Engineer: The target is a hemerythrin-like domain-containing protein from Pseudomonadota: MMNLTTHLSAVHRHCDDSFAALEQAVRQQDWAGADALCASFCEEMAQHFADEENRLFQALEAATGMRGGPTAVMRFEHEQMRELMEDLNRDLLQRDARGVAATCDTLLVLMQQHNMKEENILYPMCDSRIPDAATLLQELRHVTP

The starting design is a 63-residue minibinder: MSRRKIKILAKSEEDLEILKKFPHVNMDDVTVEPPKGDSPKTADLIAKRLSKFLKEFLKELEK

In silico complex, binder last:
Amino acid sequence: MMNLTTHLSAVHRHCDDSFAALEQAVRQQDWAGADALCASFCEEMAQHFADEENRLFQALEAATGMRGGPTAVMRFEHEQMRELMEDLNRDLLQRDARGVAATCDTLLVLMQQHNMKEENILYPMCDSRIPDAATLLQELRHVTP
Amino acid sequence: MSRRKIKILAKSEEDLEILKKFPHVNMDDVTVEPPKGDSPKTADLIAKRLSKFLKEFLKELEK
Repeated sequence: MMNLTTHLSAVHRHCDDSFAALEQAVRQQDWAGADALCASFCEEMAQHFADEENRLFQALEAATGMRGGPTAVMRFEHEQMRELMEDLNRDLLQRDARGVAATCDTLLVLMQQHNMKEENILYPMCDSRIPDAATLLQELRHVTP
Repeated sequence: MSRRKIKILAKSEEDLEILKKFPHVNMDDVTVEPPKGDSPKTADLIAKRLSKFLKEFLKELEK
């Protein structure tokens, strides 16, 4: 049974897989592979963040009347992860393996904690409170291949 | 490729009590110990973010 929680959690698993592939390429000193995998990972994360910020969070805010509460925390964490992805790209351009590893370690922890809050708390609330969650789900799937 | 289980990093007993109010949260997945390798500053940031998230969410639920 597909709902917002199931779909968006699967998007998280895909991003996790892309990130793990990037980490492996860096460990193997496959720099050309790491460049390609980093570009894919960052594109997938950017699309996911945009879908949440422009559709999911706005729908939840409209349905509940919340302003700046839990969704503000999520938007702030998106910005922090965007900054880390910029650092990651910079470290890769410099072939700074230690910098890449340190940035990846920080990003992994932030992603895991962020995703846990969404998957276990925010997304279930979205499924219960957004009146036309099925329509929103179709919109989100439309932008994902 | 094997992944560590995601644990909710809670800072305080107050946060643990709030987490119990959310039916999708399995308390067996909650820890007060930071992941190995994390700086104390990173762990503190994570715990404070969770605390703020929980308190704001609870306020919205109570409206």

How does it sit?

Analyst: All the structures and outcomes here are computed, not measured. The binder's second helix lays R49, F53 and F57 across the target helices bearing P70 to Q80 and Q113 to M125. Binder loops add contacts around target Q112, M116 and I121.

Engineer: The first round is I8→L, at a loop residue resting on target M116. What happens?

Analyst: It scores above the start and becomes the current lead. Leucine keeps that contact, and binder D29 now reaches M116 too. The different branching may fit the methionine better.

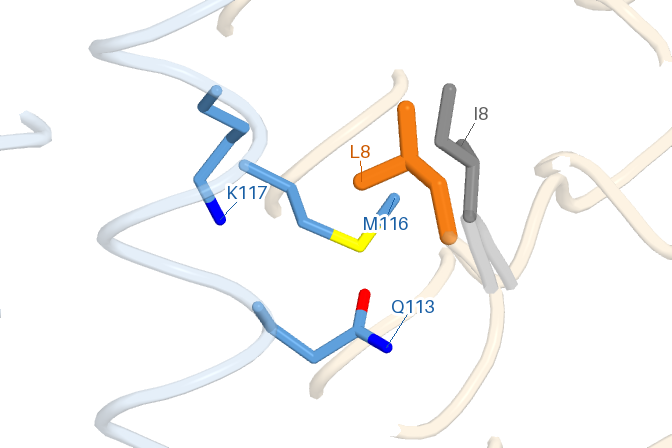
I8→L beside target Q113, M116 and K117, with the old side chain gray, the new one orange and target residues blue. Throughout, dashed lines are the polar contacts of just the one model drawn; the text goes by what most predictions agree on, which may be fewer bonds.

Engineer: And F22→S/R49→E? Loop residue F22 touches target I121, while R49 meets target V73, F76 and Q80 and forms a salt bridge with E77.

Analyst: The calculation strongly disfavors the pair and finds no reliable placement. Serine may give up hydrophobic packing, and glutamate may repel target E77, but their effects can't be separated.

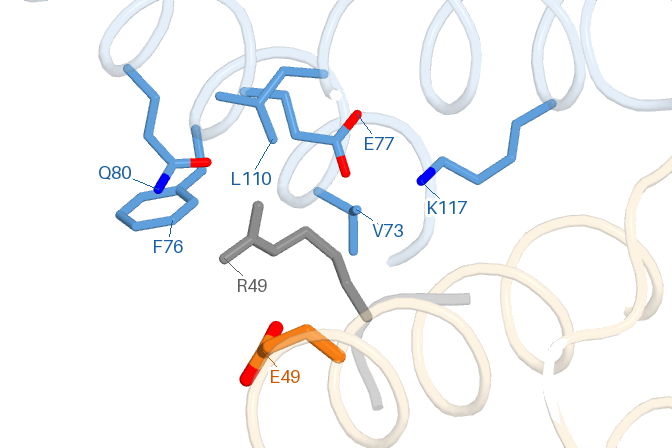
R49→E overlaid on the earlier pose, near target F76, E77 and Q80.

Engineer: What about K52→R/F53→L in the helix? K52 touches target V73, and F53 sits among target P70, V73, M74, K117, I121 and L122.

Analyst: That scores far below the current lead. With no dependable pose, contacts can't tell us which swap is responsible or why.

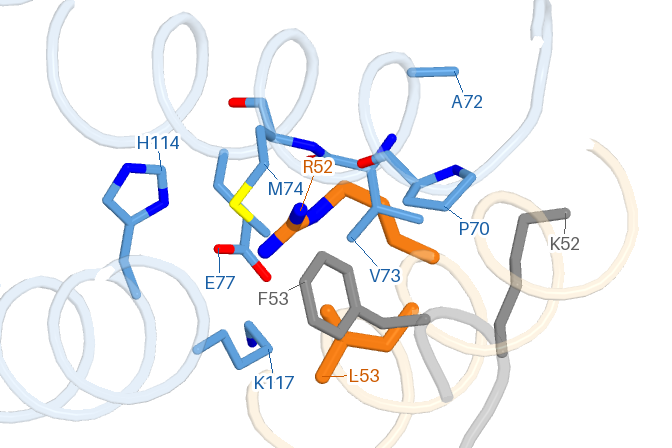
K52→R/F53→L overlaid on the earlier pose, near target P70, V73, M74 and K117.

Engineer: Next is F53→W/F57→P. F53 occupies that same pocket, and F57 lies against target P70, I121, L122 and M125.

Analyst: It is heavily disfavored, again without a trustworthy pose. I suspect proline, which removes a broad nonpolar surface and tends to break helices, though this round doesn't isolate it.

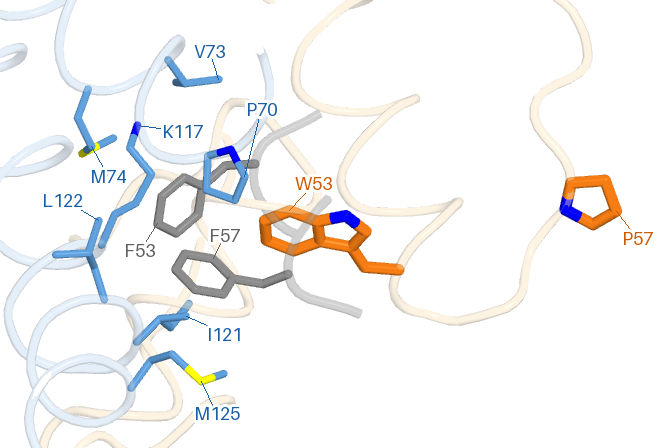
F53→W/F57→P overlaid on the earlier pose, near target P70, I121, L122 and M125.

Engineer: How does E60→I fare? This helix glutamate touches target T64 and M66 and makes a salt bridge with R129.

Analyst: The calculation favors it, so it joins L8 in the current lead. Isoleucine keeps target T64 and M66 and adds P70. Compact nonpolar packing apparently outweighs losing the salt bridge and the contacts of binder I6 and D29 with target V109 and M116, respectively.

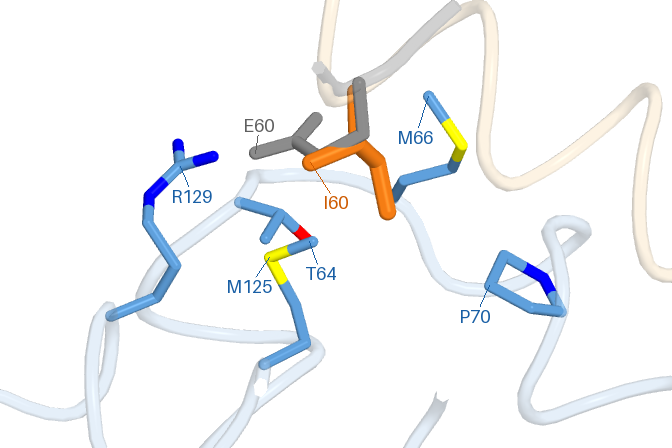
E60→I among target T64, M66, P70 and R129.

Engineer: Now F53→W/E56→L, pairing the pocket residue with a helix neighbor that rests on target G69 and P70?

Analyst: It scores about level, and the current lead stays. Tryptophan keeps the pocket contacts and hydrogen-bonds to the target's P70 backbone, leucine touches what glutamate did, and binder K52 leaves target V73. Tryptophan seems tolerated, which points further toward proline in the earlier pair.

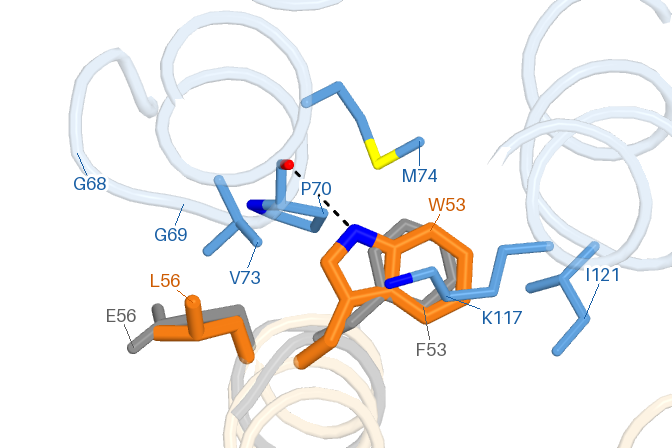
F53→W/E56→L beside target G69, P70, V73 and K117.

Engineer: What does K7→R do? That loop residue's backbone hydrogen-bonds to target Q113.

Analyst: It makes no appreciable difference and isn't kept. The bond persists, presumably because it doesn't involve the binder's side chain.

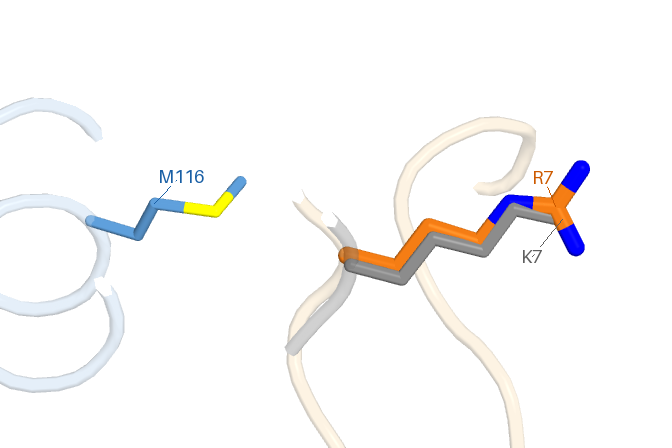
K7→R with target M116.

Engineer: Take D29→L/E56→R. Loop residue D29 now only grazes target M116, and E56 lies on target G69 and P70.

Analyst: This one scores below the current lead. Leucine just brushes target M116 and N120, while arginine keeps its position's contacts and hydrogen-bonds to the target's G68 backbone. Binder L8 and F22 gain contacts, but L9, V25 and R49 lose theirs with target Q113, I121 and F76, respectively. That rearrangement may cost more than it returns.

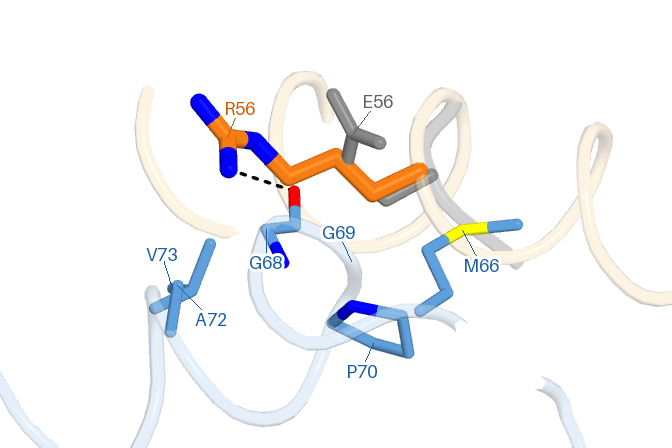
E56→R near target G68, G69 and P70.

Engineer: And R49→F/E56→L? R49 has polar links to target E77 and Q80 beside V73 and F76, and E56 still meets target G69 and P70.

Analyst: The calculation disfavors it. Phenylalanine contacts target F76 and E77 without the polar links, leucine retains target G69 and P70, and binder F53 loses target L122. Since E56→L appeared in a neutral pair, losing hydrogen bonds at binder position 49 is the likelier cause.

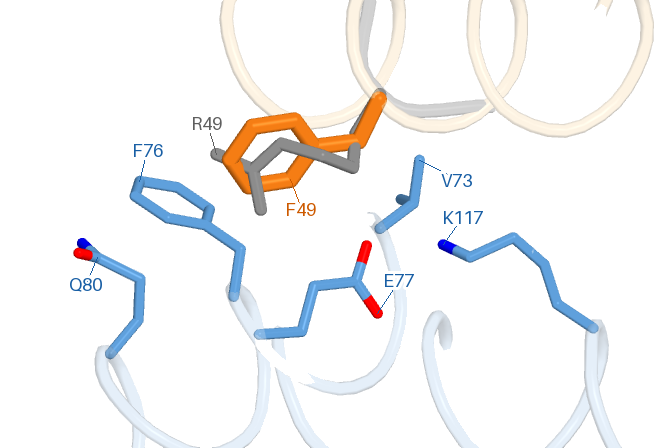
R49→F facing target F76, E77 and Q80.

Engineer: How about I60→W, where isoleucine nestles against target T64, M66 and P70?

Analyst: It scores far below the current lead. Tryptophan hydrogen-bonds to the target's T64 backbone and reaches M125 and R129, but gives up P70, and binder F53 loses target L122. The large ring probably disturbs the helix's seating despite its new contacts.

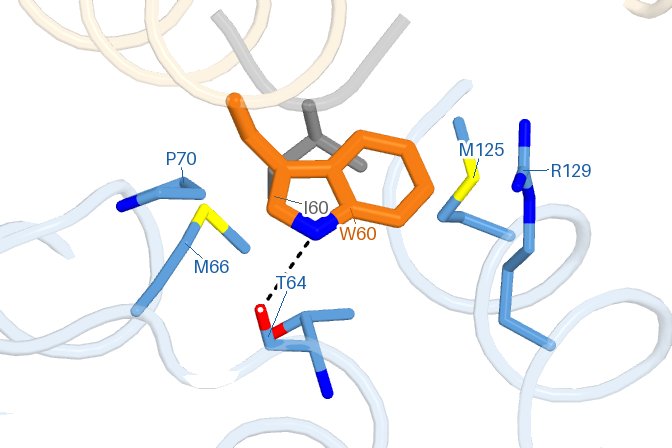
I60→W among target T64, M66, P70, M125 and R129.

Engineer: At the binder's C-terminus we have L61→M/K63→R. L61 leans on target M125, and K63 hydrogen-bonds to the target's T64 backbone.

Analyst: The result is essentially a tie, so neither is adopted. Methionine only skims target M125, and arginine skims M66. The original contacts may contribute little.

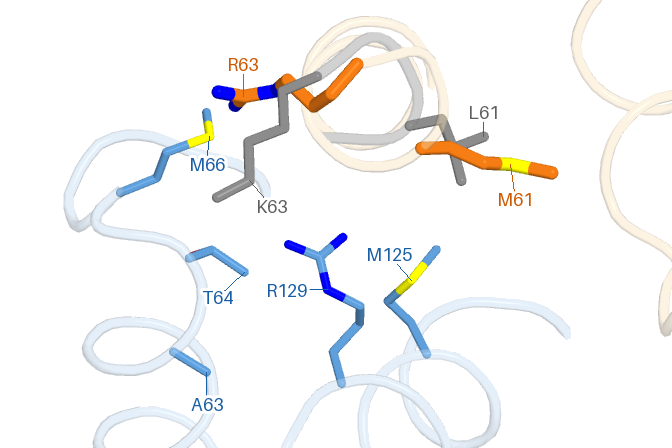
L61→M/K63→R near target T64, M66 and M125.

Engineer: What of L9→Y/R49→N? The loop backbone at L9 bonds to target Q113, and R49 still engages target V73, F76, E77 and Q80.

Analyst: The pair scores far above the current lead, and both swaps carry forward. Tyrosine preserves the backbone bond. Asparagine stays against target V73, F76 and E77, replacing the salt bridge with a hydrogen bond. Binder P35 and L45 gain contacts with target V109 and Q80, respectively. A shorter polar residue may let the binder settle closer, but neither swap can take sole credit.

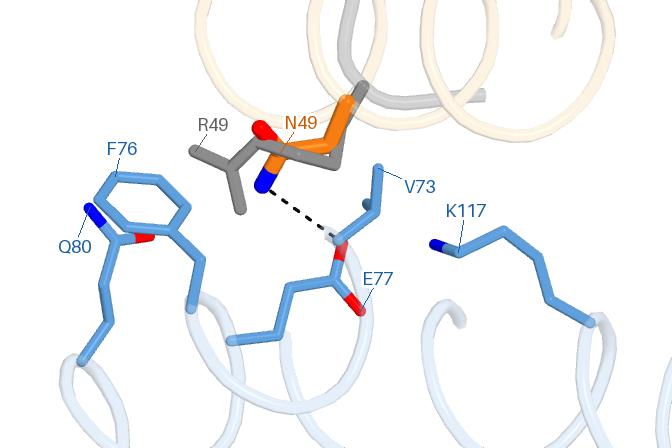
R49→N facing target V73, F76, E77 and Q80.

Engineer: Then M1→L/F53→Q? The N-terminal methionine grazes target Q24 and R27, and F53 fills its pocket between target P70 and I121.

Analyst: The calculation has no real preference, so the current lead stands. Leucine finds no stable contact. Glutamine loses target M74, I121 and L122 but keeps P70, V73 and K117, hydrogen-bonding to K117 and the P70 backbone. Those bonds may compensate for the missing ring.

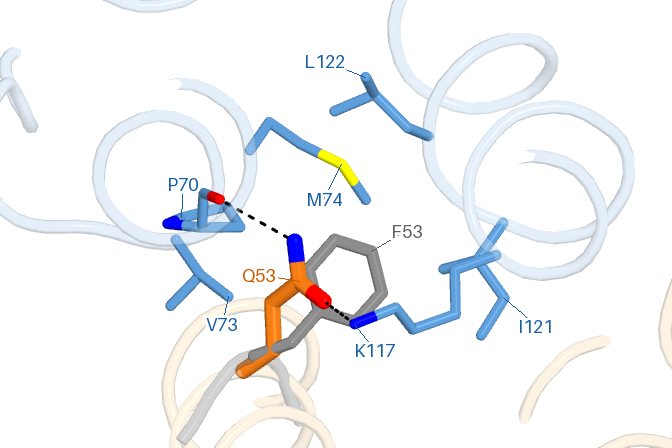
F53→Q among target P70, V73, K117 and I121.

Engineer: In the loops, what about I6→P/D38→V? I6 touches target Q112, while D38 hydrogen-bonds to target T106 and touches V109.

Analyst: They are favored together and enter the current lead. Proline contacts target M116 as well as Q112, and valine rests on T106 and V109, though binder L45 loses its packing against target Q80. Proline may stiffen its loop and valine may suit the fairly nonpolar patch, but their shares are unknown.

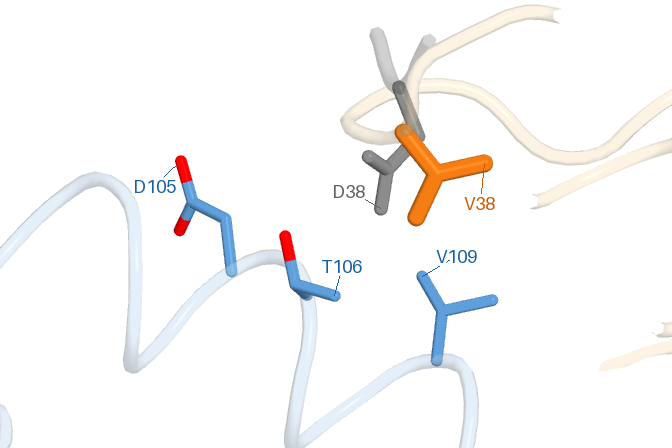
D38→V beside target D105, T106 and V109.

Engineer: How does M1→F/L45→S compare? M1 now rests on target A20, and helix residue L45 lightly brushes target F76 and Q80.

Analyst: It scores about the same and isn't carried forward. Phenylalanine has no persistent partner, while serine hydrogen-bonds to target Q80. Both positions may be peripheral, or their effects may cancel.

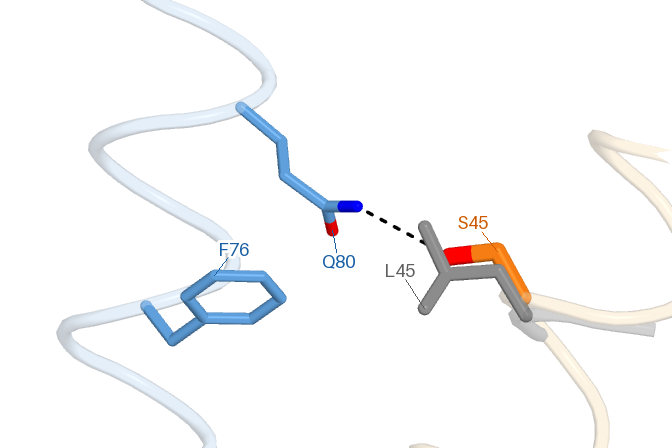
L45→S near target F76 and Q80.

Engineer: And F53→Y alone, in the pocket lined by target P70, V73, M74, K117, I121 and L122?

Analyst: It is neither favored nor disfavored, so phenylalanine stays. Tyrosine retains most of the packing and hydrogen-bonds to the target backbone at K117 and L122, while binder L61 loses target M125. The new bonds may merely repay the cost of burying a hydroxyl.

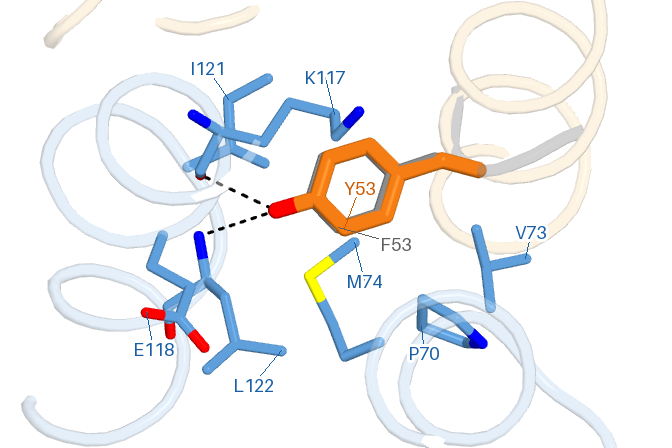
F53→Y among target P70, M74, K117 and L122.

Engineer: Which design ranks highest overall?

Analyst: The one carrying I6→P/I8→L/L9→Y/D38→V/R49→N/E60→I, which scores far above the start and has a confidently predicted interface: MSRRKPKLYAKSEEDLEILKKFPHVNMDDVTVEPPKGVSPKTADLIAKNLSKFLKEFLKILEK

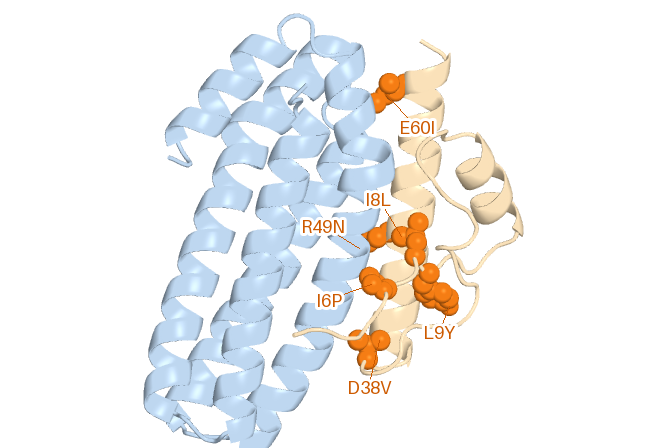
The final complex, with the target pale blue, the binder pale orange and side chains that differ from the start as orange spheres.

Engineer: So what does this target want from a binder?

Analyst: The predictions favor a helix whose F53 and F57 cover the largely nonpolar surface around target P70, M74, I121 and M125. Binder position 53 also accepts tyrosine and, in paired swaps, tryptophan or glutamine. At binder position 60 they prefer a compact hydrophobe reaching target M66 and P70. At position 49 they favor a short, neutral hydrogen-bonding residue facing target E77, at least alongside binder Y9. In the loops, they favor backbone bonds from positions 7 and 9 to target Q113, leucine at 8 against target M116, and the P6 and V38 pair against target Q112 and V109.

They argue against tryptophan at binder position 60. With less certainty, because the swaps come in pairs, they also disfavor proline at 57, glutamate or phenylalanine at 49, serine at 22, and the combinations K52→R/F53→L and D29→L/E56→R. Extra hydrogen bonds alone don't reliably improve predicted binding, especially when the surrounding packing shifts.